# A helical minibinder against an Oscillospiraceae phosphoesterase

The surface this binder covers on its target, a phosphoesterase from Oscillospiraceae, runs from a helix bearing acidic and aliphatic side chains, across neighbouring strands and loops, to a largely nonpolar patch. The 63-residue minibinder lays its first helix along this surface. All structures and binding effects described here are computed, and none has been measured.

Target sequence: MRIVVISDTHGNSYALESVIMRNTDADWIIHLGDGERELDNFILSHQRMAPKIIHVAGNCDFDSLSDDYFVLPLIGHKLLATHGHLYGVGCSLDKLKALAAANECDIILFGHTHERYQSFEDGFYIMNPGSASIPRDGAKPSFGHIDITPEGDVVTNIVNV

Starting binder sequence: MSRRMMLAMLRVKIMMYLLRLRFERILREAYEKGKSMEDAIRRMEEATEEVGREAIRIIRENV

Predicted complex (target, then binder):
């Protein structure tokens, strides 16, 4: 199983389309927020892909009706996805880990910071794919992969746009 | 709640989001292009039938 993770596209419809169209074979495509307008336009132009695309509201997604987080049930795992702006991710991951524990999740995805993050800590696989548009960590624009092997292993990767 | 039911409910939520986007586009185009409300209603009825049928299929397959 492959899950593609993109975040913080901030109006860059070209980067969004490029990442998604390079990964049409993914089982899921997750947008972590701050890109609802370009994502909505992409969905309307590619409606056959809509069933595999899910997203959350970021702090720049004004008047969004999208959820602040969701839980994706996987075989042998549960994935929490959020933008993270409501959980203080700029300061620490403690509130995000508490939310994941409350939802029995062992995989945590967040955005907001525009900084790549990849860790296994406290029993959680944690990833921020960075910004696909305007990174703040001195790296190139990026997105993420999550691969779940048939044995149940979780493999994360961060890839340049 | 079972993993199958959680996933089915998530997929239905995704289909309802798509239906909302289609409705918003239909209504926006009617407003901007001065199209009749009858044409907008017909397009919304078609979108409802297409998306609603798929949502029901997802639930039926997981019952």
């Amino acid at each position: 199983m492959r899950i593609v993770v993109i975040s913080d596209t901030h109006g860059n419809s070209y980067a969004l389309e490029s990442v998604i169209m390079r990964n049409t074979d993914a089982d899921w495509i997750i947008h972590l927020g701050d890109g609802e307008r370009e994502l909505d336009n992409f969905i309307l132009s590619h409606q056959r892909m809509a069933p595999k695309i899910i997203h959350v509201a970021g702090n720049c997604d004004f008047d969004s009706l999208s959820d602040d987080y969701f839980v994706l049930p996987l075989i042998g795992h549960k994935l929490l996805a959020t933008h993270g702006h409501l959980y203080g991710v700029g300061c620490s991951l403690d509130k995000l880990k508490a939310l994941a524990a409350a939802n029995e999740c062992d995989i945590i995805l967040f955005g907001h910071t525009h900084e790549r993050y990849q860790s296994f800590e406290d029993g959680f696989y944690i990833m921020n794919p960075g910004s696909a548009s305007i990174p703040r960590d001195g790296a190139k624009p990026s997105f993420g992969h999550i691969d779940i092997t048939p044995e149940g292993d979780v493999v994360t990767n961060i890839v340049n746009v | 709640m079972s993993r199958r039911m959680m996933l089915a409910m998530l997929r239905v939520k995704i289909m309802m989001y798509l239906l909302r986007l289609r409705f918003e586009r239909i209504l926006r185009e009617a407003y901007e292009k001065g199209k009749s409300m009858e044409d907008a209603i017909r397009r919304m009825e078609e979108a409802t039938e297409e998306v609603g049928r798929e949502a029901i299929r997802i639930i039926r397959e997981n019952v």

Each variant is made from the best design so far, called the parent, and compared with it. Mutations are always in the binder.

## Along the binder's first helix

Arg11 to Phe, together with Leu21 to Asp, is predicted to be strongly deleterious. In the parent, Arg11 lies against target Trp28, and Leu21 rests among Asp40, Ile43 and Leu44 on the target helix. The variant cannot be placed reliably on the target. Aspartate would remove nonpolar contact and bring a negative charge near target Asp40, but the two mutations are not separated here.

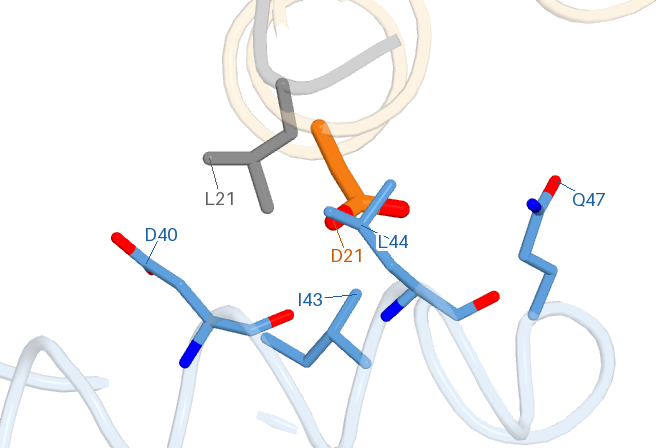
Leu21 to Asp, overlaid on the parent's pose near target Asp40, Ile43, Leu44 and Gln47, with the old side chain gray, the new one orange and target residues blue. Here and below, any dashes link polar atoms that lie close in one sampled model; only those that persist from model to model count as bonds in the text.

With Arg3 to Leu and Arg11 to Leu, predicted binding is greatly reduced. The parent's Arg3 lies across target Pro73, Leu74 and Ile75, so both arginines meet nonpolar surface, which their long side chains can cover despite the charged tip. No dependable binding arrangement emerges for the leucines.

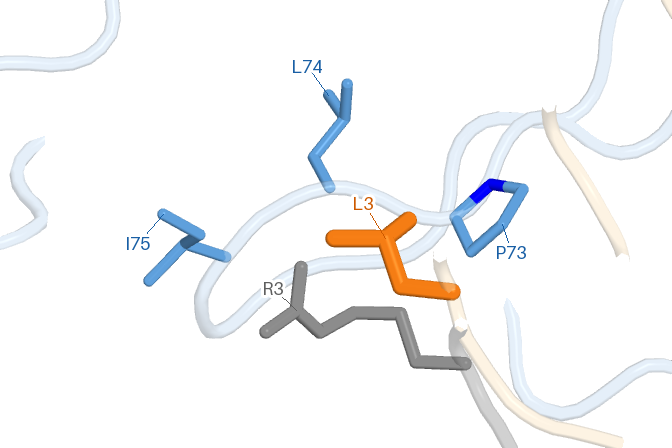
Arg3 to Leu, beside target Pro73, Leu74 and Ile75.

Arg11 to Leu alone is predicted to impair binding severely, and the binder's placement is again uncertain. This mutation is therefore enough to cause a large loss without any change at position 3. A short, branched leucine may cover the ring of target Trp28 less well than arginine, with its reach and flat guanidinium group.

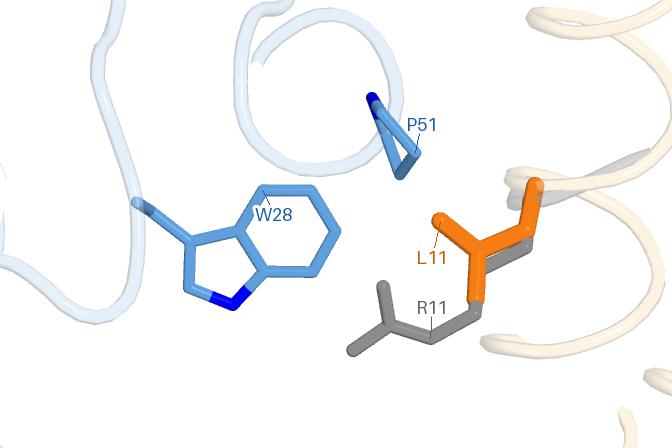
Arg11 to Leu, overlaid on the parent's pose near target Trp28 and Pro51.

Ile14 to Val with Leu18 to Glu is predicted to destabilize the complex greatly. The parent's Ile14 touches target Trp28, Pro51 and Ile54, while its Leu18 meets target Gln47 and Ala50. The variant's structure is too uncertain to read contacts from. Shortening one nonpolar side chain and charging the other plausibly weakens the middle of the interface, though either could dominate.

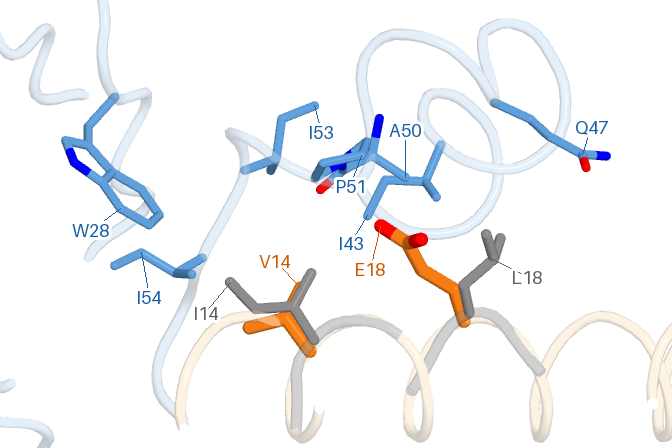
Ile14 to Val and Leu18 to Glu, overlaid on the parent's pose near target Trp28, Gln47, Ala50, Pro51 and Ile54.

## The strand around target Phe70 and Pro73

Leu10 to Ile is predicted to improve binding greatly. Leucine only grazes target Trp28, Ile54, Val71 and Leu72, whereas isoleucine settles against target Phe70 and Pro73. The two residues are the same size, so branching nearer the backbone presumably fits this strand better. Elsewhere, Ile58 on the binder's second helix gains contact with target Pro51, and binder Ile14 leaves target Ile54. This variant becomes the parent.

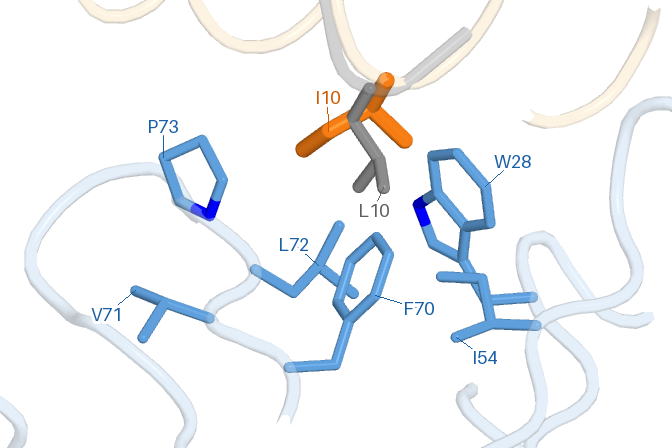
Leu10 to Ile, among target Trp28, Ile54, Phe70, Val71, Leu72 and Pro73.

The combination of Met6 to Val and Ile10 to Val is predicted to be highly damaging. Val6 hardly reaches target Pro73, on which the methionine rests. Val10 keeps target Phe70 but trades Pro73 for Trp28, and binder Arg3 also loses Pro73. New contacts, including a hydrogen bond from Arg3 to the backbone of target Leu74, do not compensate. Uncovering the proline is a likely cost, to which both shorter side chains may contribute.

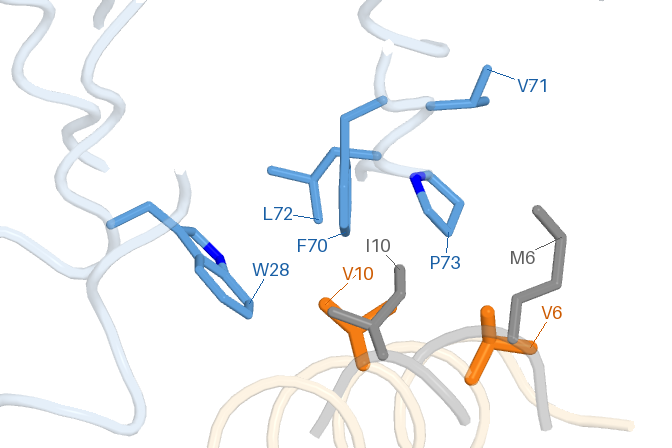
Met6 to Val and Ile10 to Val, with target Trp28, Phe70, Val71, Leu72 and Pro73.

## The target helix and its acidic residues

Predicted binding is sharply reduced by Leu21 to Arg. The leucine's contacts with target Asp40, Ile43 and Leu44 give way to a complex with no well-defined arrangement. Although arginine could in principle pair with Asp40, this site seems to need a nonpolar partner for the two aliphatic residues.

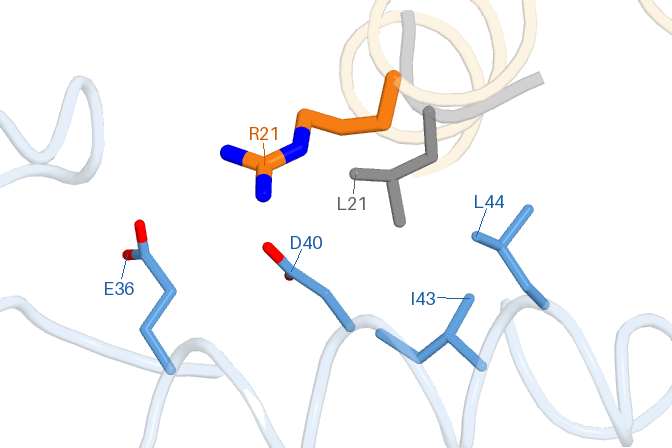
Leu21 to Arg, overlaid on the parent's pose near target Glu36, Asp40, Ile43 and Leu44.

One helical turn away, Tyr17 to Arg is predicted to stabilize the complex. Tyrosine hydrogen-bonds to target Asp40 and leans on His55. Arginine keeps the His55 contact, forms salt bridges with target Glu36 and Asp40, and hydrogen-bonds to Ser66, suggesting that a positive charge with several donor groups suits this acidic corner. Binder Ile10 also gains target Trp28 and Leu72, and binder Leu18 gains target Ala50. Arg17 is carried forward.

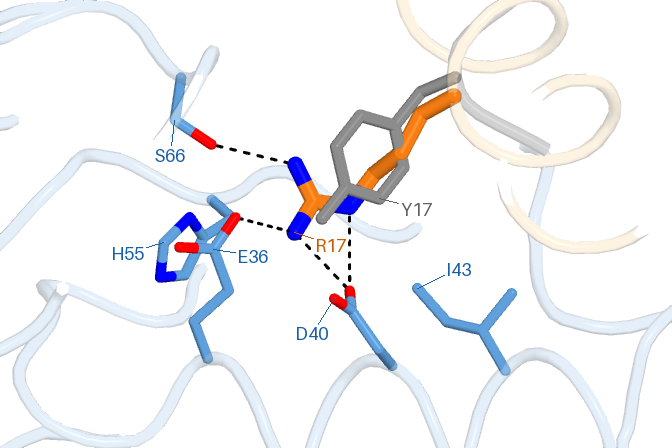
Tyr17 to Arg, with target Glu36, Asp40, Ile43, His55 and Ser66.

Arg17 to Tyr, paired with Ile58 to Thr, is predicted to be deleterious. Tyrosine recovers its hydrogen bond to target Asp40 but gives up the salt bridges, and the smaller, more polar Thr58 has no lasting contact in place of the one with target Pro51. The previous comparison suggests that the reversion contributes, while the threonine's share is unknown.

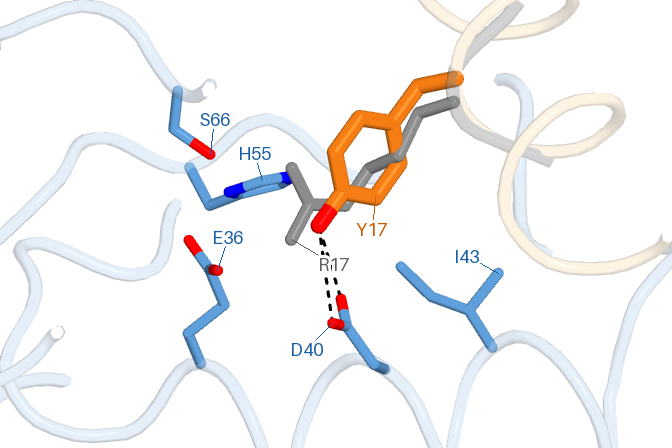
Arg17 to Tyr, with target Glu36, Asp40, Ile43, His55 and Ser66.

Leu21 to Phe and Ile58 to Val together are predicted to impair binding substantially. Phe21 still touches target Asp40 and Leu44 but loses Ile43, while Val58 stays on target Pro51. Binder Leu18 leaves target Ala50, binder Arg22 shifts from target Gln47 to Leu44, and binder Arg57 approaches the like-charged target Arg48. The bulky ring may displace the helix, although its effect is not isolated.

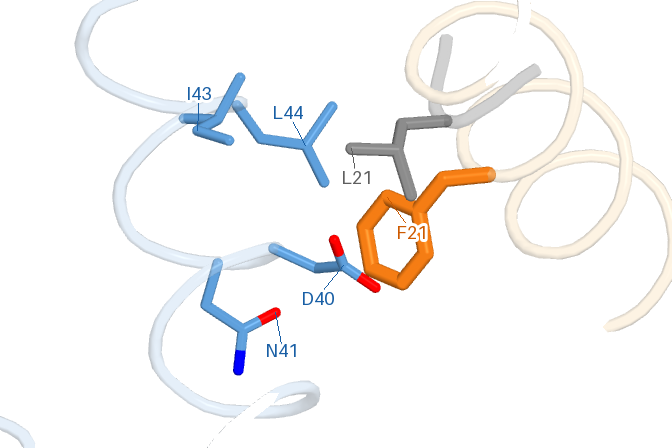
Leu21 to Phe, beside target Asp40, Asn41, Ile43 and Leu44.

## The two flanks of the interface

On the flank formed by the target's strands, Leu7 to Phe is predicted to be damaging. Leucine sits on target Pro73, whereas the ring contacts target Met1, Trp28 and Leu74. Meanwhile binder Arg3, Ile10 and Ile14 lose target Pro73, Leu72 and Trp28, respectively. The larger side chain appears to find new partners at its neighbours' expense.

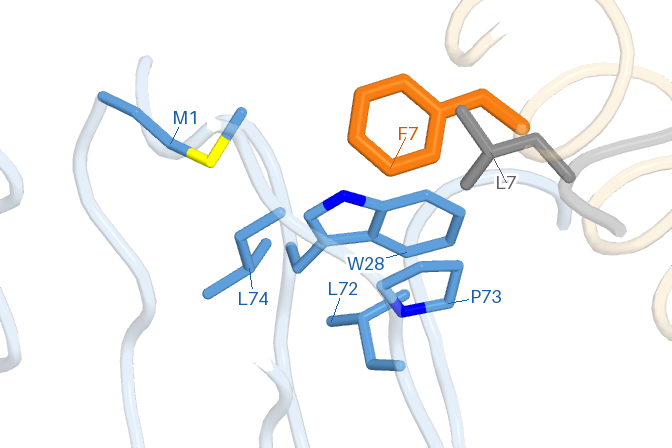
Leu7 to Phe, with target Met1, Trp28, Leu72, Pro73 and Leu74.

For Leu7 to Val with Arg17 to Ala, predicted binding is reduced. Val7 touches target Trp28 instead of Pro73, and Ala17 makes no consistent contact, giving up the links to target Glu36, Asp40, His55 and Ser66. Binder Leu21 also slips off target Ile43. The missing salt bridges are a plausible cause, but both flanks change at once.

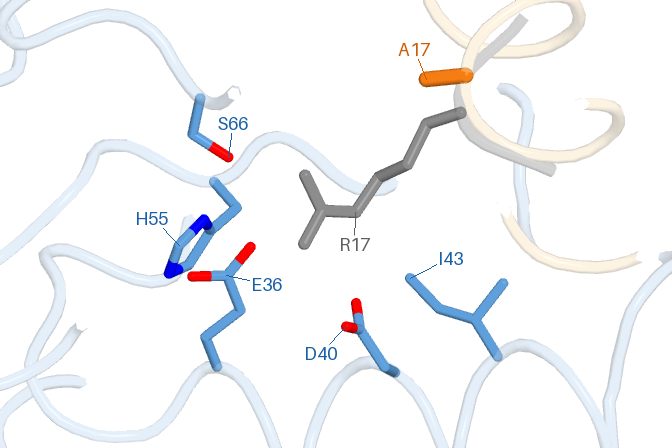
Arg17 to Ala, with target Glu36, Asp40, Ile43, His55 and Ser66.

Leu21 to Ser is predicted to destabilize the complex severely. Serine hydrogen-bonds to target Asp40 but no longer covers Ile43 and Leu44, and binder Ile10, Ile14 and Leu18 lose contacts too. A polar bond seems a poor exchange for leucine's nonpolar fit, consistent with the other replacements at this position.

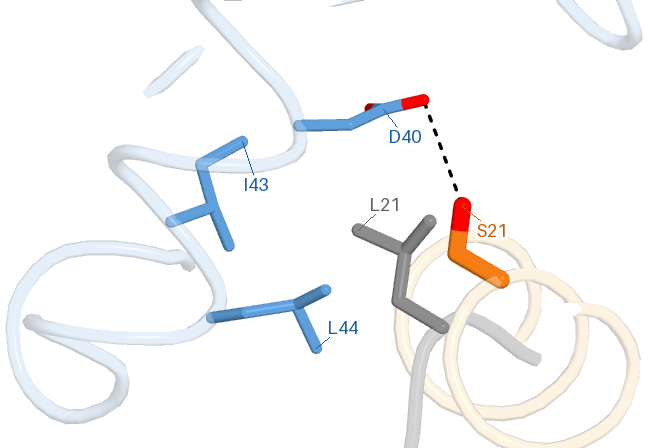
Leu21 to Ser, beside target Asp40, Ile43 and Leu44.

Lys13 to Thr, combined with Arg17 to Ala, is predicted to be very deleterious. In the parent, Lys13 pairs with target Asp67, and Arg17 with target Glu36 and Asp40. Neither replacement can form a salt bridge, and the variant has no reliable placement. These charge pairs may jointly help to position the helix.

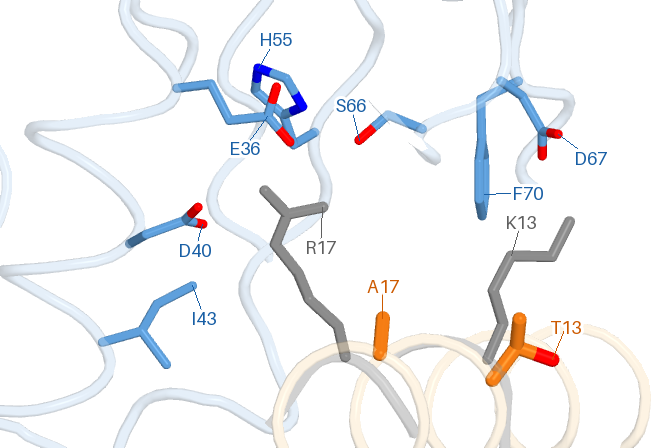
Lys13 to Thr and Arg17 to Ala, overlaid on the parent's pose near target Glu36, Asp40, His55, Ser66 and Asp67.

Leu18 to Met with Arg20 to Lys leaves predicted binding much reduced. Met18 keeps target Gln47 and Ala50 and adds Ile43, while Lys20 stays on target Leu65. Binder Ile14 loses target Trp28 and binder Ile58 loses target Pro51, but the contacts do not readily explain so large an effect from two conservative mutations.

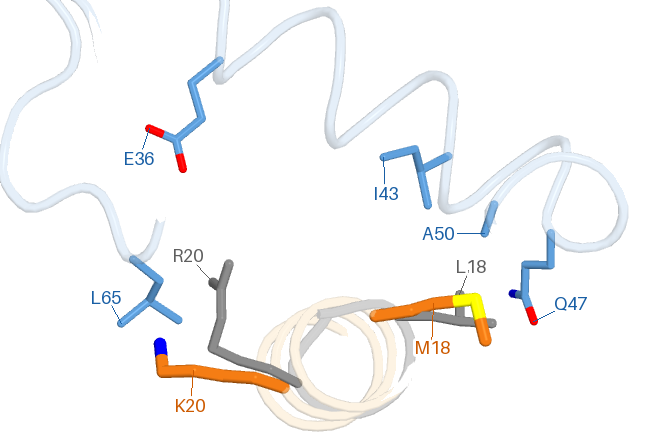
Leu18 to Met and Arg20 to Lys, with target Glu36, Ile43, Gln47, Ala50 and Leu65.

## The centre, around target Pro51 and Trp28

Ile14 to Asn with Arg22 to Asn is predicted to be advantageous. Ile14 makes nonpolar contact with target Trp28 and Pro51. Asn14 stays against Pro51 and hydrogen-bonds to the target backbone at Pro51 and Ile53. Asn22 forms a hydrogen bond with target Gln47, which the arginine simply lies against. Binder Leu7 also gains target Trp28, and binder Arg11 trades its hydrogen bond to the backbone of target Pro51 for packing against that residue. The short amides seem well placed for these polar groups, though neither can be credited alone. Both pass into the new parent.

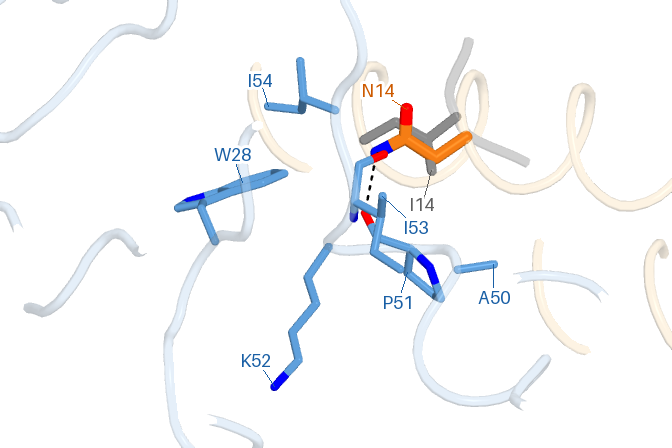
Ile14 to Asn, with target Trp28, Ala50, Pro51, Lys52, Ile53 and Ile54.

Asn14 to Pro is predicted to impair binding. Proline still touches target Pro51 but cannot donate hydrogen bonds to the target backbone. Binder Leu7 and Arg11 also lose target Trp28 and Pro51, respectively. This fits a useful role for the asparagine's bonds, although proline's tendency to distort helices could matter as well.

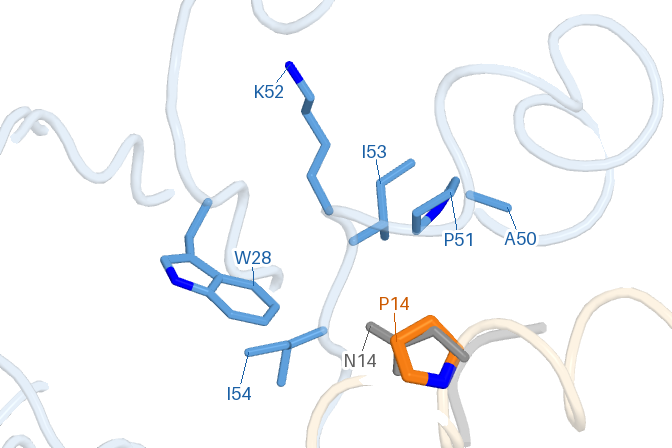
Asn14 to Pro, with target Trp28, Ala50, Pro51, Lys52, Ile53 and Ile54.

Arg11 to Tyr is predicted to be roughly neutral, and the parent is retained. Tyrosine covers target Trp28 and Pro51 as arginine does, though binder Arg3 loses target Leu74 and Ile75. Set against the leucine result on an earlier parent, this suggests that reach and a flat surface matter more than charge at position 11.

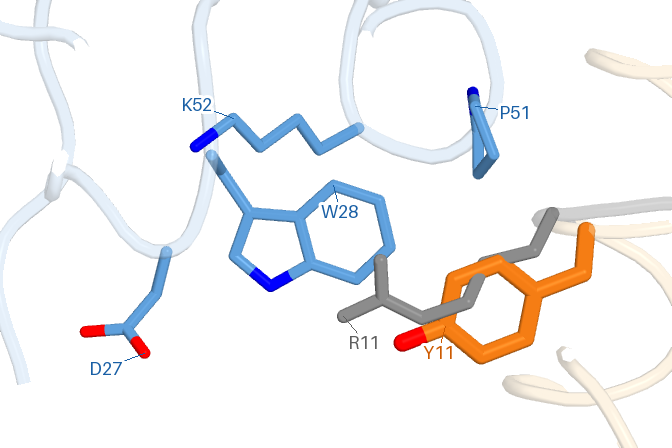
Arg11 to Tyr, with target Asp27, Trp28, Pro51 and Lys52.

## The whole interface

The best design of the series carries Leu10 to Ile, Ile14 to Asn, Tyr17 to Arg and Arg22 to Asn. Its predicted binding is greatly improved over the start, and its interface is modelled with confidence.

Final binder sequence: MSRRMMLAMIRVKNMMRLLRLNFERILREAYEKGKSMEDAIRRMEEATEEVGREAIRIIRENV

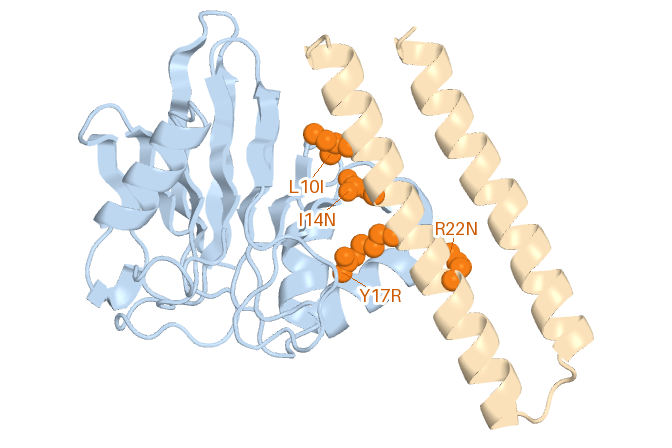
The final complex, with the target pale blue, the binder pale orange and the side chains that differ from the start shown as orange spheres.

The predictions favor a helix with closely fitted aliphatic side chains: isoleucine at binder position 10 against target Trp28, Ile54 and Phe70, and leucine at 21 against target Ile43 and Leu44. They also favor keeping binder Leu7 over target Pro73 and, on the evidence of paired mutations only, binder Met6 and Leu18. Position 11 appears to need a long side chain with a flat end, such as arginine or tyrosine, over target Trp28.

Polar groups are favored where the target offers specific partners. Binder Arg17 meets target Glu36 and Asp40, with binder Lys13 probably helping at target Asp67. Asparagines at binder positions 14 and 22, favored as a pair, bond to the target backbone near Pro51 and to target Gln47.

The predictions argue against charged or small polar residues at binder position 21, leucine at 11, phenylalanine at 7, proline at 14, and removing the basic residues at 13 and 17 together. Shortening positions 6 and 10 together is also disfavored, as is, less certainly, an aromatic ring at 21.